Fitting an antibody to a charged site on a pentapeptide repeat protein

The site on this Streptomyces pentapeptide repeat-containing protein posed a problem of mixed chemistry. Acidic and basic side chains lay across its loops and strands, interspersed with nonpolar groups and exposed backbone. A binder had to cover this surface while compensating polar groups for the water they lost.

The target sequence, possibly a single domain of the protein, was: MVGAHTCRSNLTGASLVRANFDDASLRDARLDEANLVKASLCDVDASGASWRGTQIMGASLLDVDLRGADLTNAVVKENSFKVRVDANTIFNGFSGTIFGPIEVVSENGTQEVGGDDLERFIQRQGGNIRVLPRGEAR

The starting antibody Fv was: VH: QVHLQQSGAELMKPGASVKISCKATGYTLDYGYFEWVKQRPGHGLEWLGEIDRFDGGTHYNEKFKGKATFTTDTSSNTAYMQLSSLTSEDSAVYYCSRYFGALFEFYWGQGTSVTVSS VL: DIVMTQATPSIPVTPGESVSISCRSNKSRQERKLKRQLYWFLQRPGQSPRLLIFRGSDRFSGVPDRFSGSGSGTAFTLRISRVEAADVGIYFCLQKSPNSATFGAGTKLELK

This is the structural model for those sequences.
Amino acid sequence: MVGAHTCRSNLTGASLVRANFDDASLRDARLDEANLVKASLCDVDASGASWRGTQIMGASLLDVDLRGADLTNAVVKENSFKVRVDANTIFNGFSGTIFGPIEVVSENGTQEVGGDDLERFIQRQGGNIRVLPRGEAR
Amino acid sequence: QVHLQQSGAELMKPGASVKISCKATGYTLDYGYFEWVKQRPGHGLEWLGEIDRFDGGTHYNEKFKGKATFTTDTSSNTAYMQLSSLTSEDSAVYYCSRYFGALFEFYWGQGTSVTVSS
Amino acid sequence: DIVMTQATPSIPVTPGESVSISCRSNKSRQERKLKRQLYWFLQRPGQSPRLLIFRGSDRFSGVPDRFSGSGSGTAFTLRISRVEAADVGIYFCLQKSPNSATFGAGTKLELK
């Protein structure tokens, strides 16, 4: 369980286009103003991380822990955004398009939030996102 | 929600070149790839490579580098594959597929039959 | 070079039976990554491939729950419970990485 990780790493303003962070620990990391366009973030602990003004367009965010994370003014586009959040996660100015759904963790357990409910959830938190429709098997 | 329409069957002579089109309609995304796949009877599916819709970047299966060439026309949401110096080994059904890595999703065209005869 | 091996080319089944189809990679680098990159497709006679399973075990939307994927390391299995006539066809595994992809040779499912 305990291994080398990038907790509290300072990646402010870094160019991380197409970077692979799969399985990384980014707990309490600073990603403010970083460029993560088309980056891969699968199975990432990013709890408490700061994403202020971060560019995340086209990135894969799958099974990412964002509890306590600050997404103020982060920009997304066409992201999977299958993440975990809680009451401490900040969405002020968070904008763009995502697929979801997300998991919202509270004292009463975990609730999956998707579609129009997800759009409203983010709007109440000061963000502005559109949830994209998904394809279906035929 | 994504439909891929491929161009029609081609009957070709050895040494010629052919260009196959793949038009995506329905929900349009900026990110993702067009994949190309070859299927000969008895050989299963072979991945030929892909082209990134976002920036036109390509990855080729080394076996088919120089044989297949990929391009896109973003304004018409159409991908193209050209096969050069055709031989009988190029006779196959060729599929395009739209791959959305953020979703782990593939959507397939109907296939294009290419027959190379002597 | 990654090779995906489906050792059994054909499986005859009786309707209502369950069947398992195997797929194995020759590469063991980062086993967790391999499952995440593992897909299963069905190609019915005369049709294009159809996605069934992604990430080794996740069903694509609209795929019946009698299809299930499992596996770890380099060995993966597609299980089909209560086989139906519509399940006839060739099943392919695929390993898709950021720069490349490799199909297994396929396993044909036939009704007896």

Residues are numbered sequentially along each chain; those marked heavy or light belong to the antibody, and all others to the target. Every structure was a model, and every effect on binding was computed from such models rather than measured. Substitutions came in pairs, so their individual effects could only be inferred.

The first candidate had tyrosine in place of heavy Asp52, which formed salt bridges with Arg18 and Lys38, and isoleucine in place of heavy Phe104, which rested against Leu62. It ranked far worse than the starting design, which remained the running best. No reliable binding arrangement emerged. Removing a carboxylate from between basic residues was a plausible cause, although the lost phenyl ring may also have mattered.

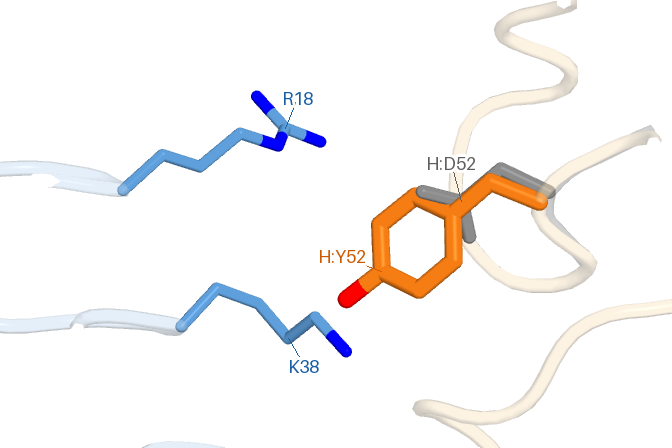
Tyrosine in place of heavy Asp52 near Arg18 and Lys38, with the old side chain gray, the new one orange and target residues blue. Each close-up shows one of several predicted models, with close polar atoms joined by dashes; the text goes by what most predictions agree on, which may be fewer bonds.

The next candidate carried glutamate in place of heavy Tyr31 and proline in place of light Lys33. The tyrosine lay against Lys38, Met57, Gly58, Lys77 and Glu78, whereas the lysine had no stable partner. Predicted affinity fell, and the pair was discarded. The glutamate kept contact only with Glu78, including a backbone hydrogen bond, and the proline merely grazed Asp23. A small, charged side chain probably could not replace the ring's broad cover.

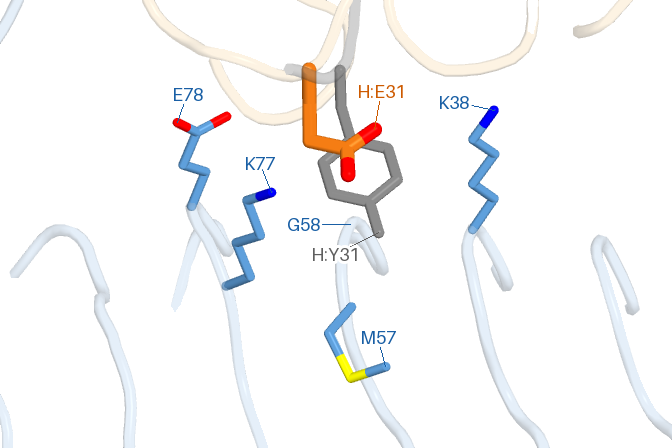
Glutamate in place of heavy Tyr31, with Lys38, Met57, Gly58, Lys77 and Glu78.

Alanine in place of the same heavy Tyr31 was then combined with methionine in place of heavy Ala102, which only brushed Ser60, Leu62, Glu78 and Ser80. This candidate also ranked worse than the start. Heavy Met102 made a backbone hydrogen bond to Ser80, but heavy Ala31 retained only its backbone bond to Glu78, and heavy Tyr107 lost hold of Gly135. The result suggested that backbone bonding did not make up for the missing ring.

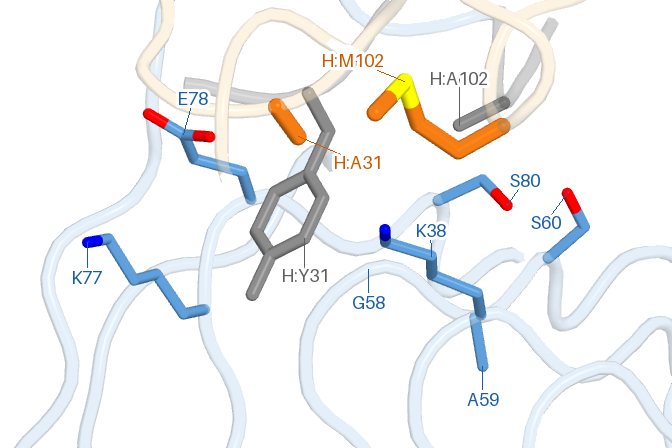
Alanine in place of heavy Tyr31 and methionine in place of heavy Ala102, with target residues including Lys38, Ser60, Glu78 and Ser80.

Glutamate in place of heavy Tyr31 returned, now with phenylalanine in place of heavy Tyr27, which lay against Leu132 and Pro133. The candidate was predicted to bind far worse than the start. Heavy Glu31 formed a salt bridge with Lys38 but sat near the like charge of Glu78. Heavy Phe27 found no lasting contact, and heavy Glu105 lost its salt bridge with Arg134. Loosening along the target's C-terminal stretch may have compounded the loss of the ring at heavy position 31.

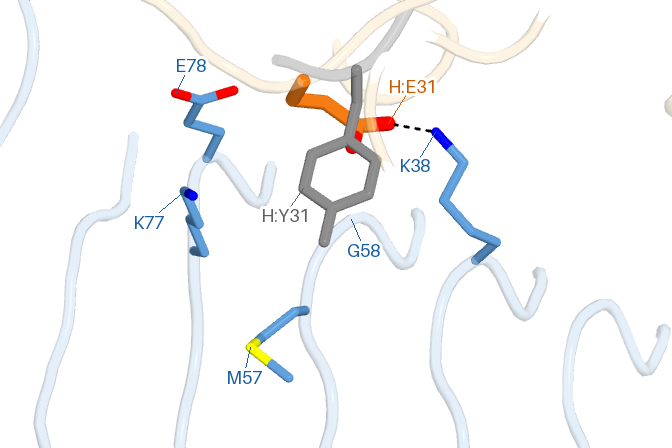
Glutamate in place of heavy Tyr31, shown among Lys38, Met57, Gly58, Lys77 and Glu78.

Another candidate placed arginine in place of heavy Asp52, the partner of Arg18 and Lys38, and proline in place of light Arg55, the partner of Asp63. Predicted affinity fell steeply, leaving the start as the running best. The complex could not be modelled with confidence. Both substitutions removed groups that had formed salt bridges, and the new arginine would presumably have been repelled by its basic neighbours.

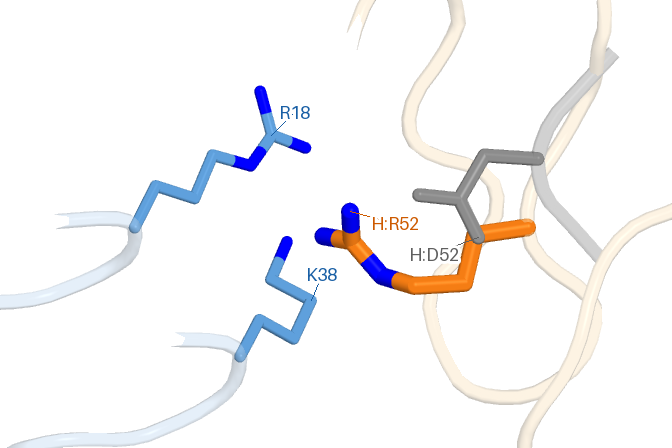
Arginine in place of heavy Asp52, with Arg18 and Lys38.

Serine in place of heavy Asp30 came next, with lysine in place of heavy Tyr31. The aspartate formed a salt bridge with Lys77 and a backbone hydrogen bond to Glu78, beside the tyrosine's patch around Met57. The pair was predicted to be strongly deleterious and was dropped. Again there was no dependable model of the complex. The loop had given up both an acid and a ring, and a positive charge near Lys38 and Lys77 probably added to the cost.

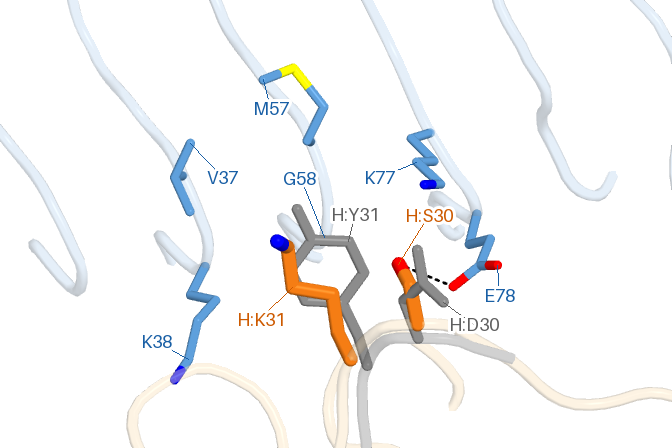
Lysine in place of heavy Tyr31 and serine in place of heavy Asp30, with target residues including Lys38, Met57, Lys77 and Glu78.

The following candidate had isoleucine in place of heavy Leu103, which touched Phe99, and glutamine in place of the unengaged light Lys33. It ranked better and became the running best. The isoleucine reached Ser80 and Arg134 as well as Phe99, while the glutamine lay against Asp22 and hydrogen-bonded to it. Light Phe60 also gained contact with Gly135. Branching nearer the backbone may have suited the space beside Phe99, though the new polar contact could equally have contributed.

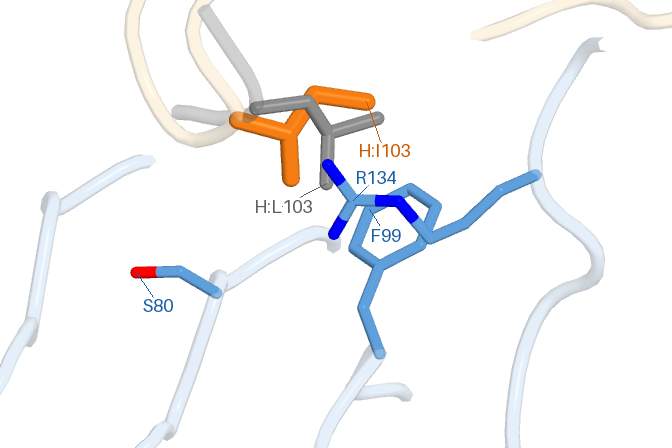
Isoleucine in place of heavy Leu103, with Ser80, Phe99 and Arg134.

On this background, phenylalanine in place of heavy Tyr31, over the Met57 patch, was paired with tyrosine in place of heavy Phe104, against Leu62. Predicted affinity rose, and both substitutions were carried forward. Each ring kept its former partners, so the contacts did not explain the gain. They did suggest that the patch could be covered without a hydroxyl group.

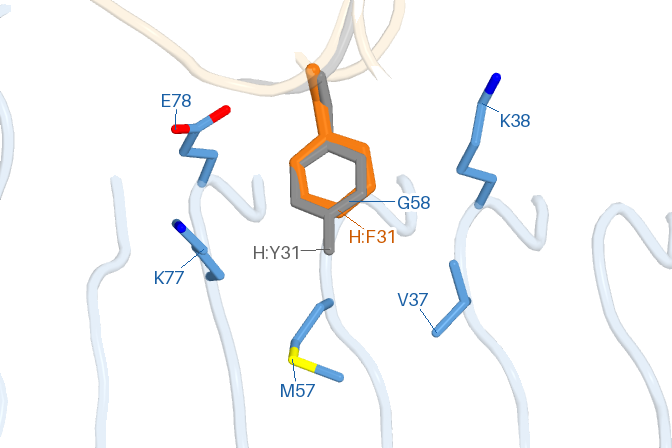
Phenylalanine in place of heavy Tyr31, with Val37, Lys38, Met57, Gly58, Lys77 and Glu78.

Glutamine in place of heavy Asp30 and tyrosine in place of light Arg32 altered residues that formed salt bridges with Lys77 and Asp23, respectively. The candidate was predicted to bind worse, and the running best stood. The glutamine still hydrogen-bonded to Lys77, but the tyrosine made no persistent contact, and light Gln33 lost its bond to Asp22. Neutral groups appeared to be poorer partners at one or both of these charged spots.

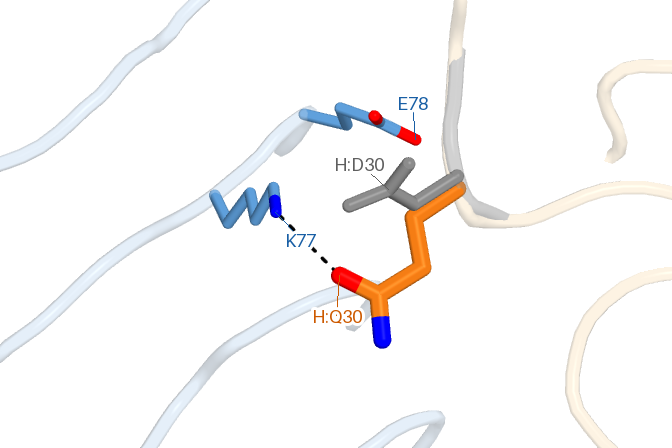
Glutamine in place of heavy Asp30, with Lys77 and Glu78.

A further candidate had asparagine in place of heavy Leu29, which touched Glu78 and Phe99, and tryptophan in place of heavy Asp30, the partner of Lys77. It ranked worse and was set aside. The asparagine no longer reached Phe99, and the tryptophan rested on Lys77 without a charge to pair with it. Any relief of repulsion from Glu78 was apparently outweighed by these losses.

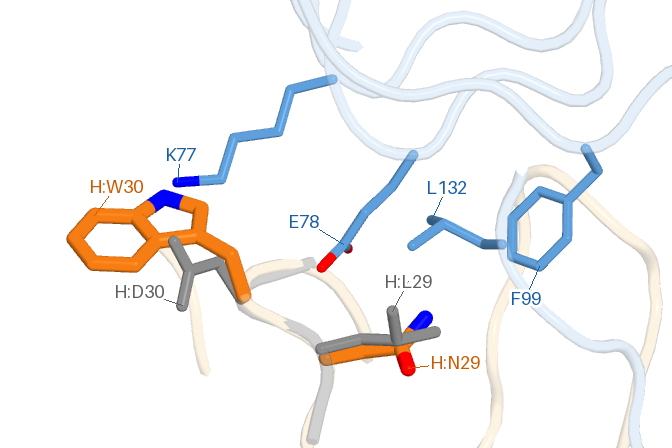
Tryptophan in place of heavy Asp30 and asparagine in place of heavy Leu29, with Lys77, Glu78, Phe99 and Leu132.

Glutamate in place of heavy Ile103, which contacted Ser80, Phe99 and Arg134, was tried with asparagine in place of light Arg32, the partner of Asp23. The combination was predicted to be deleterious and was not kept. The glutamate stayed against Phe99 and found a salt bridge with Lys82, but left Ser80 and Arg134. The asparagine had no firm partner, and the bonds from heavy Glu105 to Arg134 and light Gln33 to Asp22 disappeared. The new ion pair probably did not repay so much disruption.

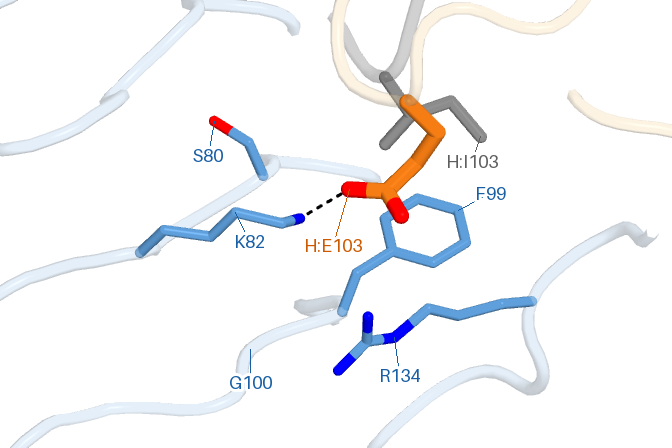
Glutamate in place of heavy Ile103, with Ser80, Lys82, Phe99, Gly100 and Arg134.

Tyrosine in place of heavy Phe31, on the Met57 patch, was then joined by threonine in place of heavy Tyr33, which hydrogen-bonded to Arg18. The pair was predicted to be roughly neutral, so the running best was unchanged. The tyrosine covered the same patch and added a backbone hydrogen bond with Lys38, while the threonine lost Arg18 and only skimmed Lys38. Either ring seemed acceptable at heavy position 31, although opposing effects may have cancelled.

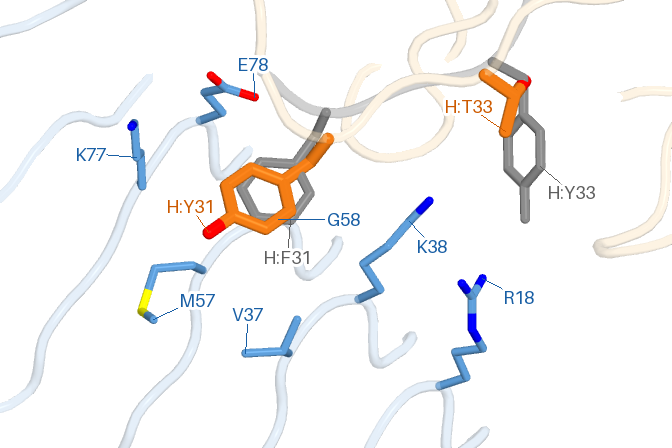
Tyrosine in place of heavy Phe31 and threonine in place of heavy Tyr33, with target residues including Arg18, Lys38, Met57 and Glu78.

The next candidate introduced lysine in place of heavy Glu105, which formed a salt bridge with Arg134, and tyrosine in place of light Ser61, which touched Glu136 and bonded backbone to backbone with Ala137. Predicted affinity fell, and neither was retained. The lysine made no stable contact, and the tyrosine lay against Glu136 and Ala137 without the backbone bond. Heavy Ala102 and heavy Ile103 also lost backbone bonds, to Ser80 and Arg134 respectively, suggesting that the charge reversal had unsettled their loop.

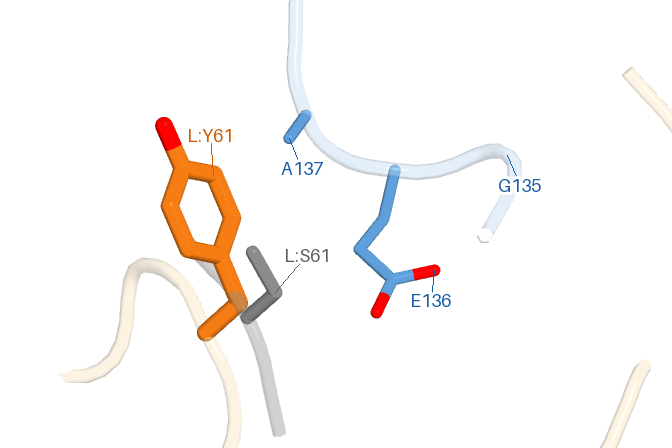
Tyrosine in place of light Ser61, with Gly135, Glu136 and Ala137.

Tyrosine in place of heavy Phe100, which had no consistent target contact, was combined with lysine in place of light Arg32, the partner of Asp23. This candidate was predicted to bind better and became the running best. The tyrosine lay against Glu78 and hydrogen-bonded to the backbone of Gly58 and Glu78, and heavy Ala102 settled against Ser60. The lysine kept a positive charge but scarcely reached Asp23. The added hydroxyl, satisfying exposed backbone, was therefore the likelier source of the gain.

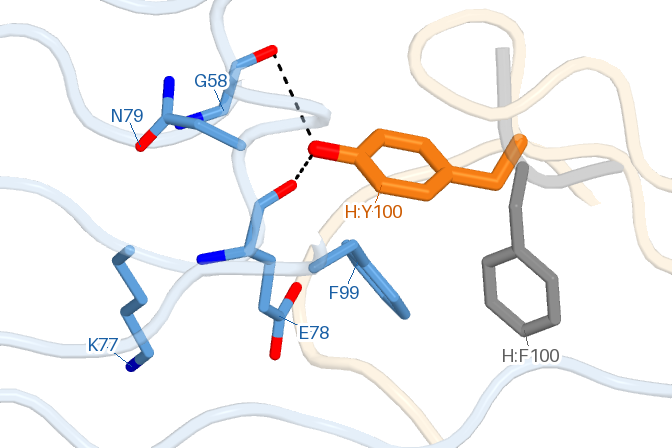
Tyrosine in place of heavy Phe100, with Gly58, Lys77, Glu78, Asn79 and Phe99.

That candidate was the best overall and ranked far better than the start, with a confidently modelled interface. It carried heavy Phe31, Tyr100, Ile103 and Tyr104, together with light Lys32 and Gln33.

Its sequence was: VH: QVHLQQSGAELMKPGASVKISCKATGYTLDFGYFEWVKQRPGHGLEWLGEIDRFDGGTHYNEKFKGKATFTTDTSSNTAYMQLSSLTSEDSAVYYCSRYYGAIYEFYWGQGTSVTVSS VL: DIVMTQATPSIPVTPGESVSISCRSNKSRQEKQLKRQLYWFLQRPGQSPRLLIFRGSDRFSGVPDRFSGSGSGTAFTLRISRVEAADVGIYFCLQKSPNSATFGAGTKLELK

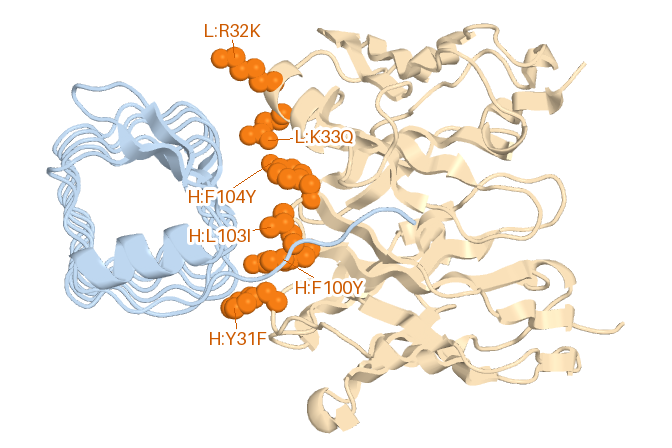
The final complex, with the target pale blue, the binder pale orange and side chains that differ from the start as orange spheres.

Taken together, the predictions favored an aromatic ring at heavy position 31 over Met57 and Gly58, and tyrosine at heavy position 100 to bond with the neighbouring backbone. They favored aliphatic side chains at heavy positions 29 and 103 against Phe99, and a ring at heavy position 104 against Leu62. Around these, the preferred designs kept acids at heavy positions 30, 52 and 105, facing Lys77, the Arg18 and Lys38 pair, and Arg134. On the light chain, they had glutamine at position 33 for Asp22, basic residues at positions 32, 36 and 55 toward the target's aspartates, and serine at position 61 bonded to the Ala137 backbone. With the caveat that no substitution was tested alone, the predictions argued against small or charged residues at heavy position 31, against neutralizing or reversing those acids, and against trading nonpolar contact at heavy position 103 for a new salt bridge.